Scientist: The target is a DNA-binding GntR family transcriptional regulator from Bosea: MTVDIAGSDTRQLRQLVRSRNDVIFEIVRDRICLREYDEGHVIHETALATEFRVSRTPIRQVLQRLVYEQLAETRNGVGTIVSYVGPQSADMLRFRIGLTRLIADLIPLQLPSTLGSDYARLQALAGLLKPESSLKEAWDVWRTHHEVRNALIGDEALRQMDDTIFFRTARSWIDWLKREPMAMHALLVEEIAAVVGQATALSAPELFRLHATHLERMLARYGAQDSK

The starting nanobody, numbered sequentially along its chain, is: QVQLVESGGGLVQAGGSLRLSCVVSGSIVGSNYLGWYRQAPGKQRELVAAINSSGNTNYVDSVKGRFTISKDNAKKTVYLQMNSLKPEDTADYFCNLLAYSFSREDVWGQGTQVTVSS

This is the structural model for those sequences.
């Protein structure tokens, strides 16, 4: 087995094992984002511990992380509840757009050698979407595309800010997907196809500027009904 | 901890058929998006077909109409039926997950060799 491997094989050799808590966290986070746990929903420690067949300690750690990341909040006498997005959701989307453009100004020009294979996978994943596809199938494309872009950010603090704001604004995106699923599928495919069509010409800053432009178009089309 | 075991490769004459199998074992978290990839000598691995949890499929142009991806959930197996094989289809064939969260665990099996003679 040689150690002189093309860039994609390096990822295989450095595979990281995710902890049980990380897996549980991601599942519960996605339930919040998909509105399976809607705003104000009480997240019960004992129910989750039973479901995942773990003690209450790892569940408590997951809930504390959700609170820290502002997807949930502690309420005296009630426990942990799903946070409210509130009437300021359009402002958070505008903030996310601005952050995305600022990230473009801060990241290096070069793309990793693995980006082409990541986008080929994304294009295939998006091409599987049909009118009858579930919200989760479209969410998986949207979240996966975020993860590919987020990995381009070198600074850990900036990467965490980008990740946090993505998940905090996810419920607005899911609401748009529920209203017009075919149009939202088309927008997902359009963004990915634009990157694939320009893959040899784009820099990492340009990928982030393209995404910011796509977010602006979504907000303009769907966000006009917000109370601002 | 996902394990993927490919089988069904071999030597076949042009115009012939083969059916590849990918047995999936272990725990899969999130979506079950699977694809067949191939790698010819000296070339990069490329996706040729994909299937999602709902059974929807997607193919690259070079194999459309000749290859069919399918699955059997009871056997935890994904198949690639390859018809009208051409020498250009000669490669090592691999199955793997598509979604980025799953591909961060990037586990490749040994693959299965397909050789198409003229």
């Amino acid at each position: 087995m040689t150690v002189d491997i093309a860039g994609s094989d390096t990822r295989q050799l450095r595979q990281l094992v995710r902890s049980r808590n990380d897996v549980i966290f991601e599942i519960v986070r996605d339930r919040i984002c998909l509105r399976e746990y809607d705003e104000g929903h009480v997240i019960h420690e004992t129910a989750l511990a039973t479901e995942f067949r773990v003690s209450r300690t790892p569940i408590r750690q997951v809930l504390q992380r959700l609170v820290y990341e502002q997807l949930a909040e502690t309420r005296n006498g009630v426990g942990t509840i799903v946070s409210y997005v509130g009437p300021q959701s359009a402002d958070m989307l505008r903030f996310r757009i601005g952050l995305t453009r600022l990230i473009a100004d801060l990241i290096p020009l070069q793309l990793p050698s693995t980006l082409g294979s990541d986008y080929a996978r994304l294009q295939a994943l998006a091409g599987l979407l049909k009118p009858e596809s579930s919200l989760k199938e479209a969410w998986d494309v949207w979240r996966t595309h975020h993860e590919v872009r987020n990995a381009l950010i070198g600074d850990e603090a900036l990467r965490q800010m980008d990740d946090t704001i993505f998940f905090r604004t996810a419920r607005s995106w899911i609401d748009w997907l529920k209203r017009e699923p075919m149009a939202m599928h088309a927008l997902l495919v359009e963004e990915i196809a634009a990157v694939v069509g320009q893959a040899t010409a784009l820099s990492a800053p340009e990928l982030f500027r393209l995404h910011a432009t796509h977010l602006e178009r979504m907000l303009a089309r769907y966000g006009a009904q917000d109370s601002k | 901890q996902v394990q993927l075991v490919e089988s069904g490769g071999g030597l076949v004459q042009a115009g012939g058929s083969l059916r590849l199998s990918c047995v999936v074992s272990g725990s899969i978290v999130g979506s079950n998006y699977l694809g067949w990839y191939r790698q010819a000598p000296g070339k990069q691995r490329e996706l040729v077909a994909a299937i999602n949890s709902s059974g929807n499929t997607n193919y690259v142009d070079s194999v459309k109409g000749r290859f069919t991806i399918s699955k059997d959930n009871a056997k935890k197996t994904v198949y690639l039926q390859m018809n009208s094989l051409k020498p250009e289809d000669t490669a090592d064939y691999f199955c793997n997950l598509l979604a980025y969260s799953f591909s961060r665990e990037d586990v490749w099996g040994q693959g299965t060799q397909v050789t198409v003679s003229s």

All structures and effects here are predicted, and none is measured.

True or false: E105G would boost the binder's affinity.

Colleague: False; predicted affinity stays about level. Glu105, in the binder's CDR3 loop, lies against target Gln15 and forms a salt bridge with Arg18. Glycine keeps neither contact, the binder shifts, and its Asp106 loses a salt bridge to target Arg121. These charge pairs seem dispensable, but with no gain, the starting design remains the running best.

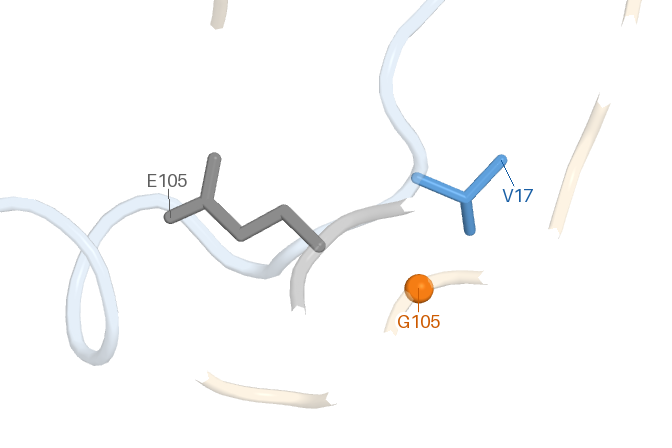
E105G near target Val17, with the old binder overlaid on the new pose, the old side chain in gray, the new residue in orange and the target in blue. Here and below, any dashes link polar atoms that lie close in one sampled model; the text follows the consensus of the predictions, so the two can differ.

Scientist: Can you tell me how binding shifts, if at all, with A50R and S54D?

Colleague: It shifts far downward in the prediction, and the mutant can't be placed reliably. Binder Ala50 grazes target Ala124 and Leu128, where arginine may not fit. Binder Ser54 hydrogen-bonds to target Glu137, which could repel an aspartate. Either mutation could be responsible.

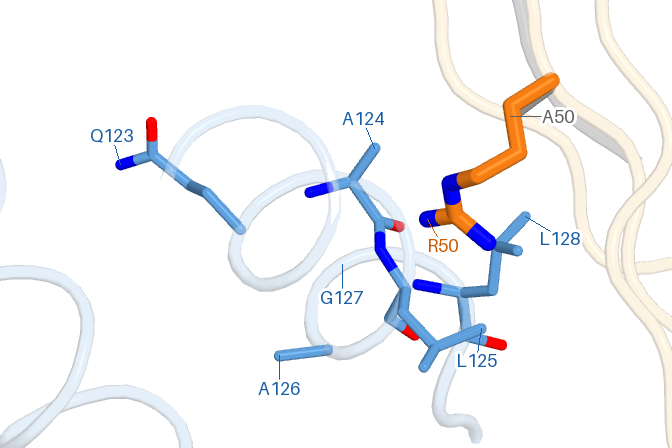
A50R overlaid on the earlier pose, beside target residues Gln123 through Leu128.

Scientist: What does A99V do to the strength of the complex?

Colleague: Strengthens it, as modelled. Ala99 in CDR3 only brushes target Leu125 and Thr144, whereas valine packs against Leu125 as the binder repositions. Its two extra methyl groups probably cover that hydrophobic side chain better. This mutant becomes the running best.

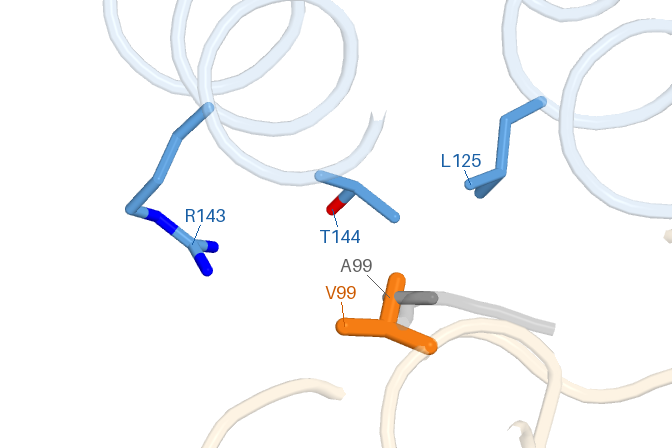
A99V with target Leu125, Arg143 and Thr144.

Scientist: Is Y33F with F102Y harmful or helpful?

Colleague: Helpful, the predictions suggest, and both carry forward. Tyr33 in CDR1 touches target Leu125 and Asp140, hydrogen-bonding to the latter. Without the hydroxyl, Phe33 lies against target Leu125, Leu128 and Glu137. In the altered pose, binder Ser31 gains contact with target Glu137 and Asp140, including a backbone hydrogen bond to Asp140, while binder Asn52 and Ser54 lose their bonds to Glu137.

In CDR3, Phe102 rests on target Asp118, Arg121 and Thr144; Tyr102 instead makes a backbone hydrogen bond with target Glu26. A less polar ring at 33 may suit the leucines, but neither mutation can be credited alone.

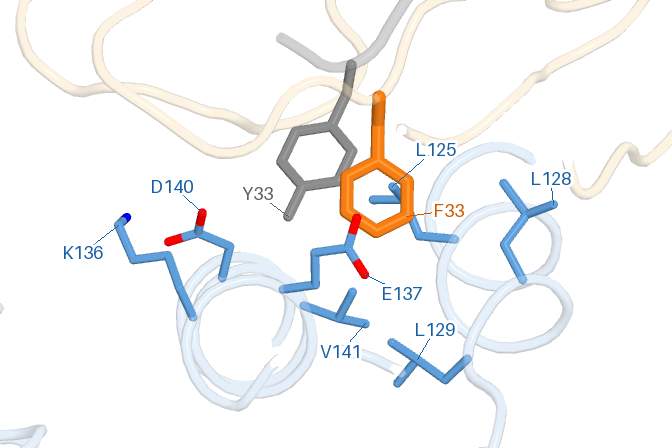
Y33F among target residues including Leu125, Leu128, Glu137 and Asp140.

Scientist: Say whether S31P with I51R hurts or helps binding.

Colleague: Hurts predicted binding badly, leaving no dependable pose. Binder Ser31 hydrogen-bonds to target Asp140 and the backbone of Lys136, and proline has neither a hydroxyl nor a backbone NH to offer. Binder Ile51 scarcely reaches target Leu128, so arginine there might instead disturb the nanobody's own packing. The two effects can't be separated.

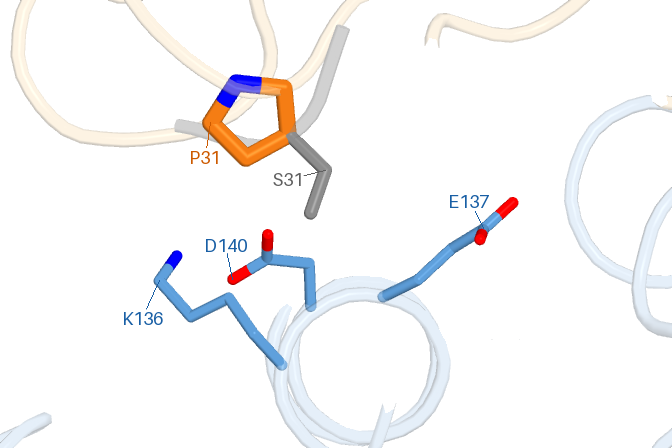
S31P beside target Lys136, Glu137 and Asp140.

Scientist: True or false: S31K would raise affinity.

Colleague: False; computed affinity goes down. Lysine might seem a natural partner for target Glu137 and Asp140, yet it loses serine's hydrogen bonds and finds no lasting contact. Binder Phe33 picks up target Val141, while binder Asn58 stops packing on target Ala124. A short hydrogen-bonding side chain appears to fit better than a long, oppositely charged one, so Ser31 stays.

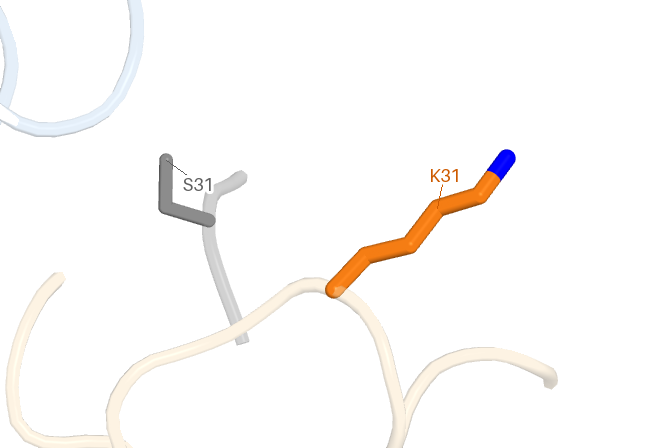
S31K with the old binder overlaid on the new pose and no target residue close enough to draw.

Scientist: How does binding shift, if at all, with L98R?

Colleague: Sharply downward, by prediction. Leu98 in CDR3 packs against target Arg121 and Leu125 and has a backbone hydrogen bond with Arg121. The mutant has no trustworthy pose, plausibly because it brings a positive charge up to another arginine and removes a hydrophobic partner for Leu125.

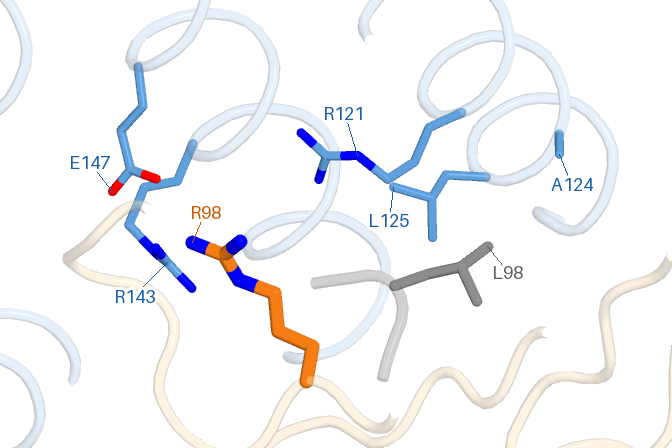
L98R overlaid on the earlier pose, with target Arg121, Ala124, Leu125, Arg143 and Glu147.

Scientist: What do L98M and Y100P together do to the complex?

Colleague: Weaken it greatly, as modelled. Met98 keeps target Leu125 but loses leucine's contacts with Arg121. Pro100 retains Tyr100's backbone hydrogen bond with target Arg143, adds one with Thr144 and touches Asp140. The binder moves, gaining contacts through its Ala50 and Ser54 but losing others at Ser31, Phe33 and Asn58. The losses may outweigh the gains, or proline may strain the loop; the contacts don't settle it.

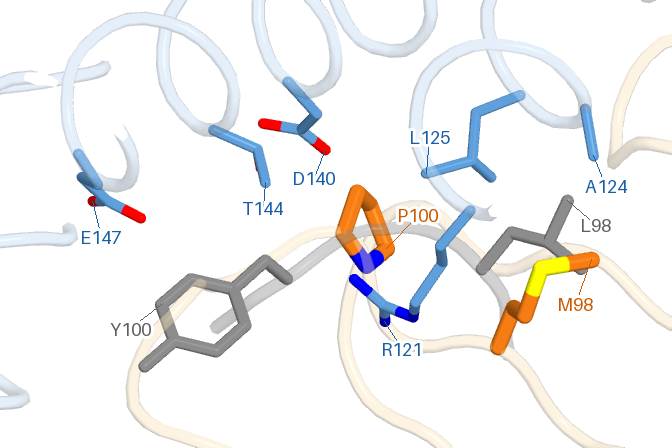
Y100P and L98M with target residues including Arg121, Leu125, Asp140 and Thr144.

Scientist: Is V99P with E105P harmful or helpful?

Colleague: Very harmful, according to the prediction, with no convincing placement of the binder. In the running best, Val99 lies against target Asp140, and binder Glu105 has no consistent partner. Two prolines could bend CDR3 out of its binding shape, though one might suffice.

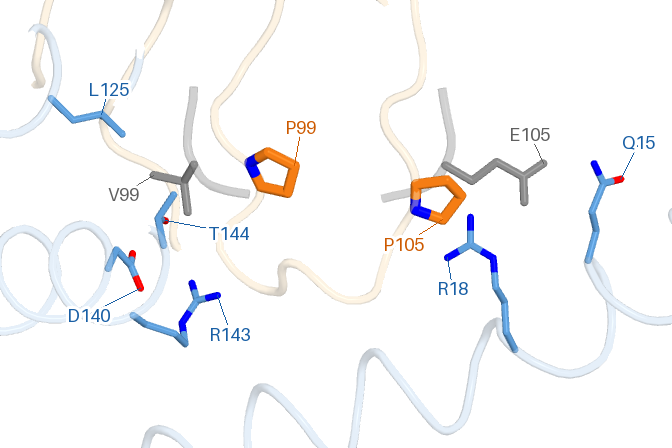
V99P and E105P overlaid on the earlier pose, with target residues including Gln15, Arg18, Leu125 and Asp140.

Scientist: Say whether V99E with Y102T hurts or helps.

Colleague: Hurts, and the expected loss is large. Where valine packs on target Asp140, Glu99 puts one negative charge near another. Thr102 lacks Tyr102's backbone hydrogen bond and only skims target Glu26 and Glu147. The pose changes, bringing binder Tyr100 onto target Arg121, but repulsion and the lost bond may both count for more.

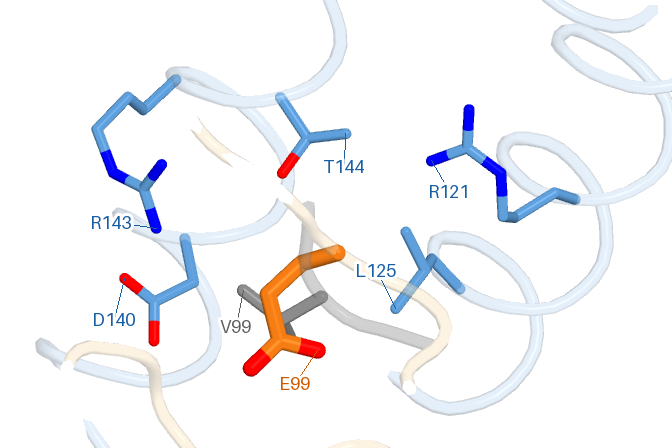
V99E with target Arg121, Leu125, Asp140, Arg143 and Thr144.

Scientist: True or false: A50M with V99T would boost affinity.

Colleague: False; predicted affinity falls steeply, and no reliable pose emerges. Threonine makes binder position 99, next to target Asp140, more polar, while methionine adds bulk where binder Ala50 just reaches target Leu128. Both mutants that enlarge position 50 fare badly, suggesting limited room, although each carries a second mutation.

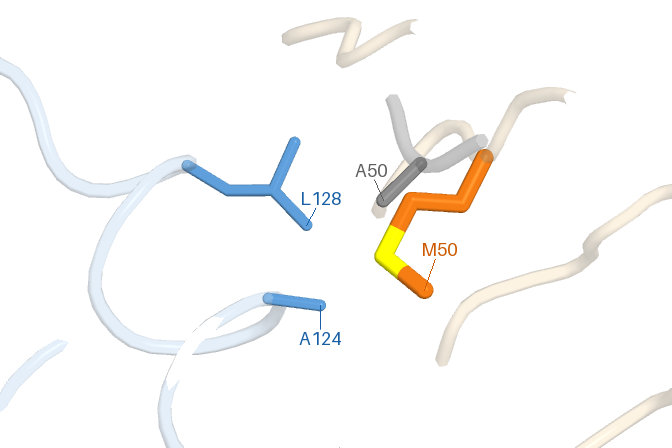
A50M beside target Ala124 and Leu128.

Scientist: How does binding shift, if at all, with F33N and N58I?

Colleague: Far downward, as computed. Of Phe33's target partners, Asn33 keeps Leu125 and loses Leu128 and Glu137. In CDR2, Ile58 touches target Gly127 and Leu128 but gives up Asn58's hydrogen bond to the Ala124 backbone. The binder also moves, and its Ser31 loses its bonds to target Asp140. The ring, the asparagine or both may help hold the loops in place.

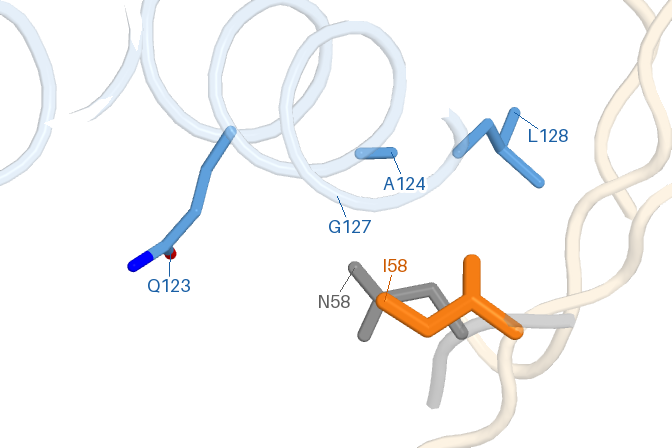
N58I with target Gln123, Ala124, Gly127 and Leu128.

Scientist: What do N32D and N52S do to the strength of the complex?

Colleague: Strengthen it, by prediction, giving a new running best. Binder position 32 has no stable target contact before or after. Ser52 stays against target Leu128 but loses Asn52's hydrogen bond to its backbone. Binder Phe33 now reaches target Val141, and binder Ser53 gains packing and a backbone hydrogen bond with target Glu137, although binder Asn58 loses its packing on target Ala124. The smaller serine may let its neighbours settle closer, but Asp32 could also contribute indirectly.

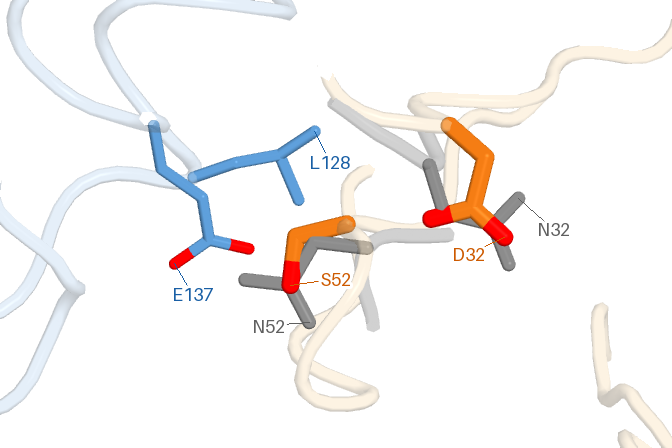
N52S and N32D with target Leu128 and Glu137.

Scientist: Is V29T with S53F harmful or helpful?

Colleague: Harmful, the modelling suggests, so neither is kept. Thr29 packs on target Ile27, which Val29 only grazes. Phe53 keeps serine's backbone hydrogen bond with target Glu137 but loses the packing, and binder Tyr102 comes away from target Glu147. The ring may be too bulky, though Thr29 could share the blame.

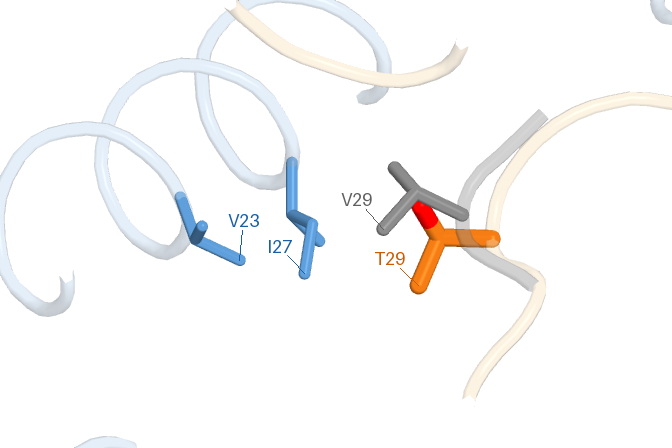
V29T beside target Val23 and Ile27.

Scientist: Which design is best overall?

Colleague: The one carrying N32D, Y33F, N52S, A99V and F102Y. It is predicted to bind far better than the start, with a confidently modelled interface: QVQLVESGGGLVQAGGSLRLSCVVSGSIVGSDFLGWYRQAPGKQRELVAAISSSGNTNYVDSVKGRFTISKDNAKKTVYLQMNSLKPEDTADYFCNLLVYSYSREDVWGQGTQVTVSS

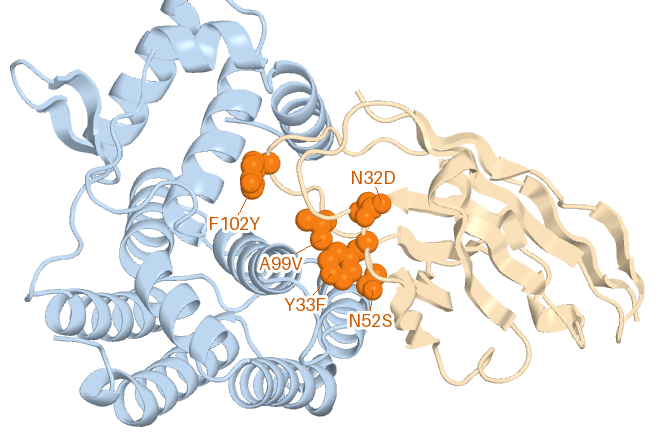
The final complex, with the target in pale blue, the binder in pale orange and side chains that differ from the start as orange spheres.

Scientist: What does this target want from a binder?

Colleague: The predictions favor hydrophobic cover for target Leu125, Leu128 and Val141, supplied by the binder's aromatic Phe33 and aliphatic Leu98 and Val99. Around that core they favor small polar side chains: binder Ser31 at target Asp140, binder Ser52 at target Leu128, and binder Ser53 and Ser54 at target Glu137. Binder Asn56 and Asn58 hydrogen-bond to the target backbone at Leu128 and Ala124. In the final pose, binder Tyr102 and Ser103 add backbone hydrogen bonds with target Arg18 and Glu26.

They disfavor lysine at binder position 31 and arginine at 98 most directly. With less certainty, because the mutations come in pairs, they also argue against bulk at 50 or 53, negative charge at 99, losing the ring at 33, and prolines in the contact loops.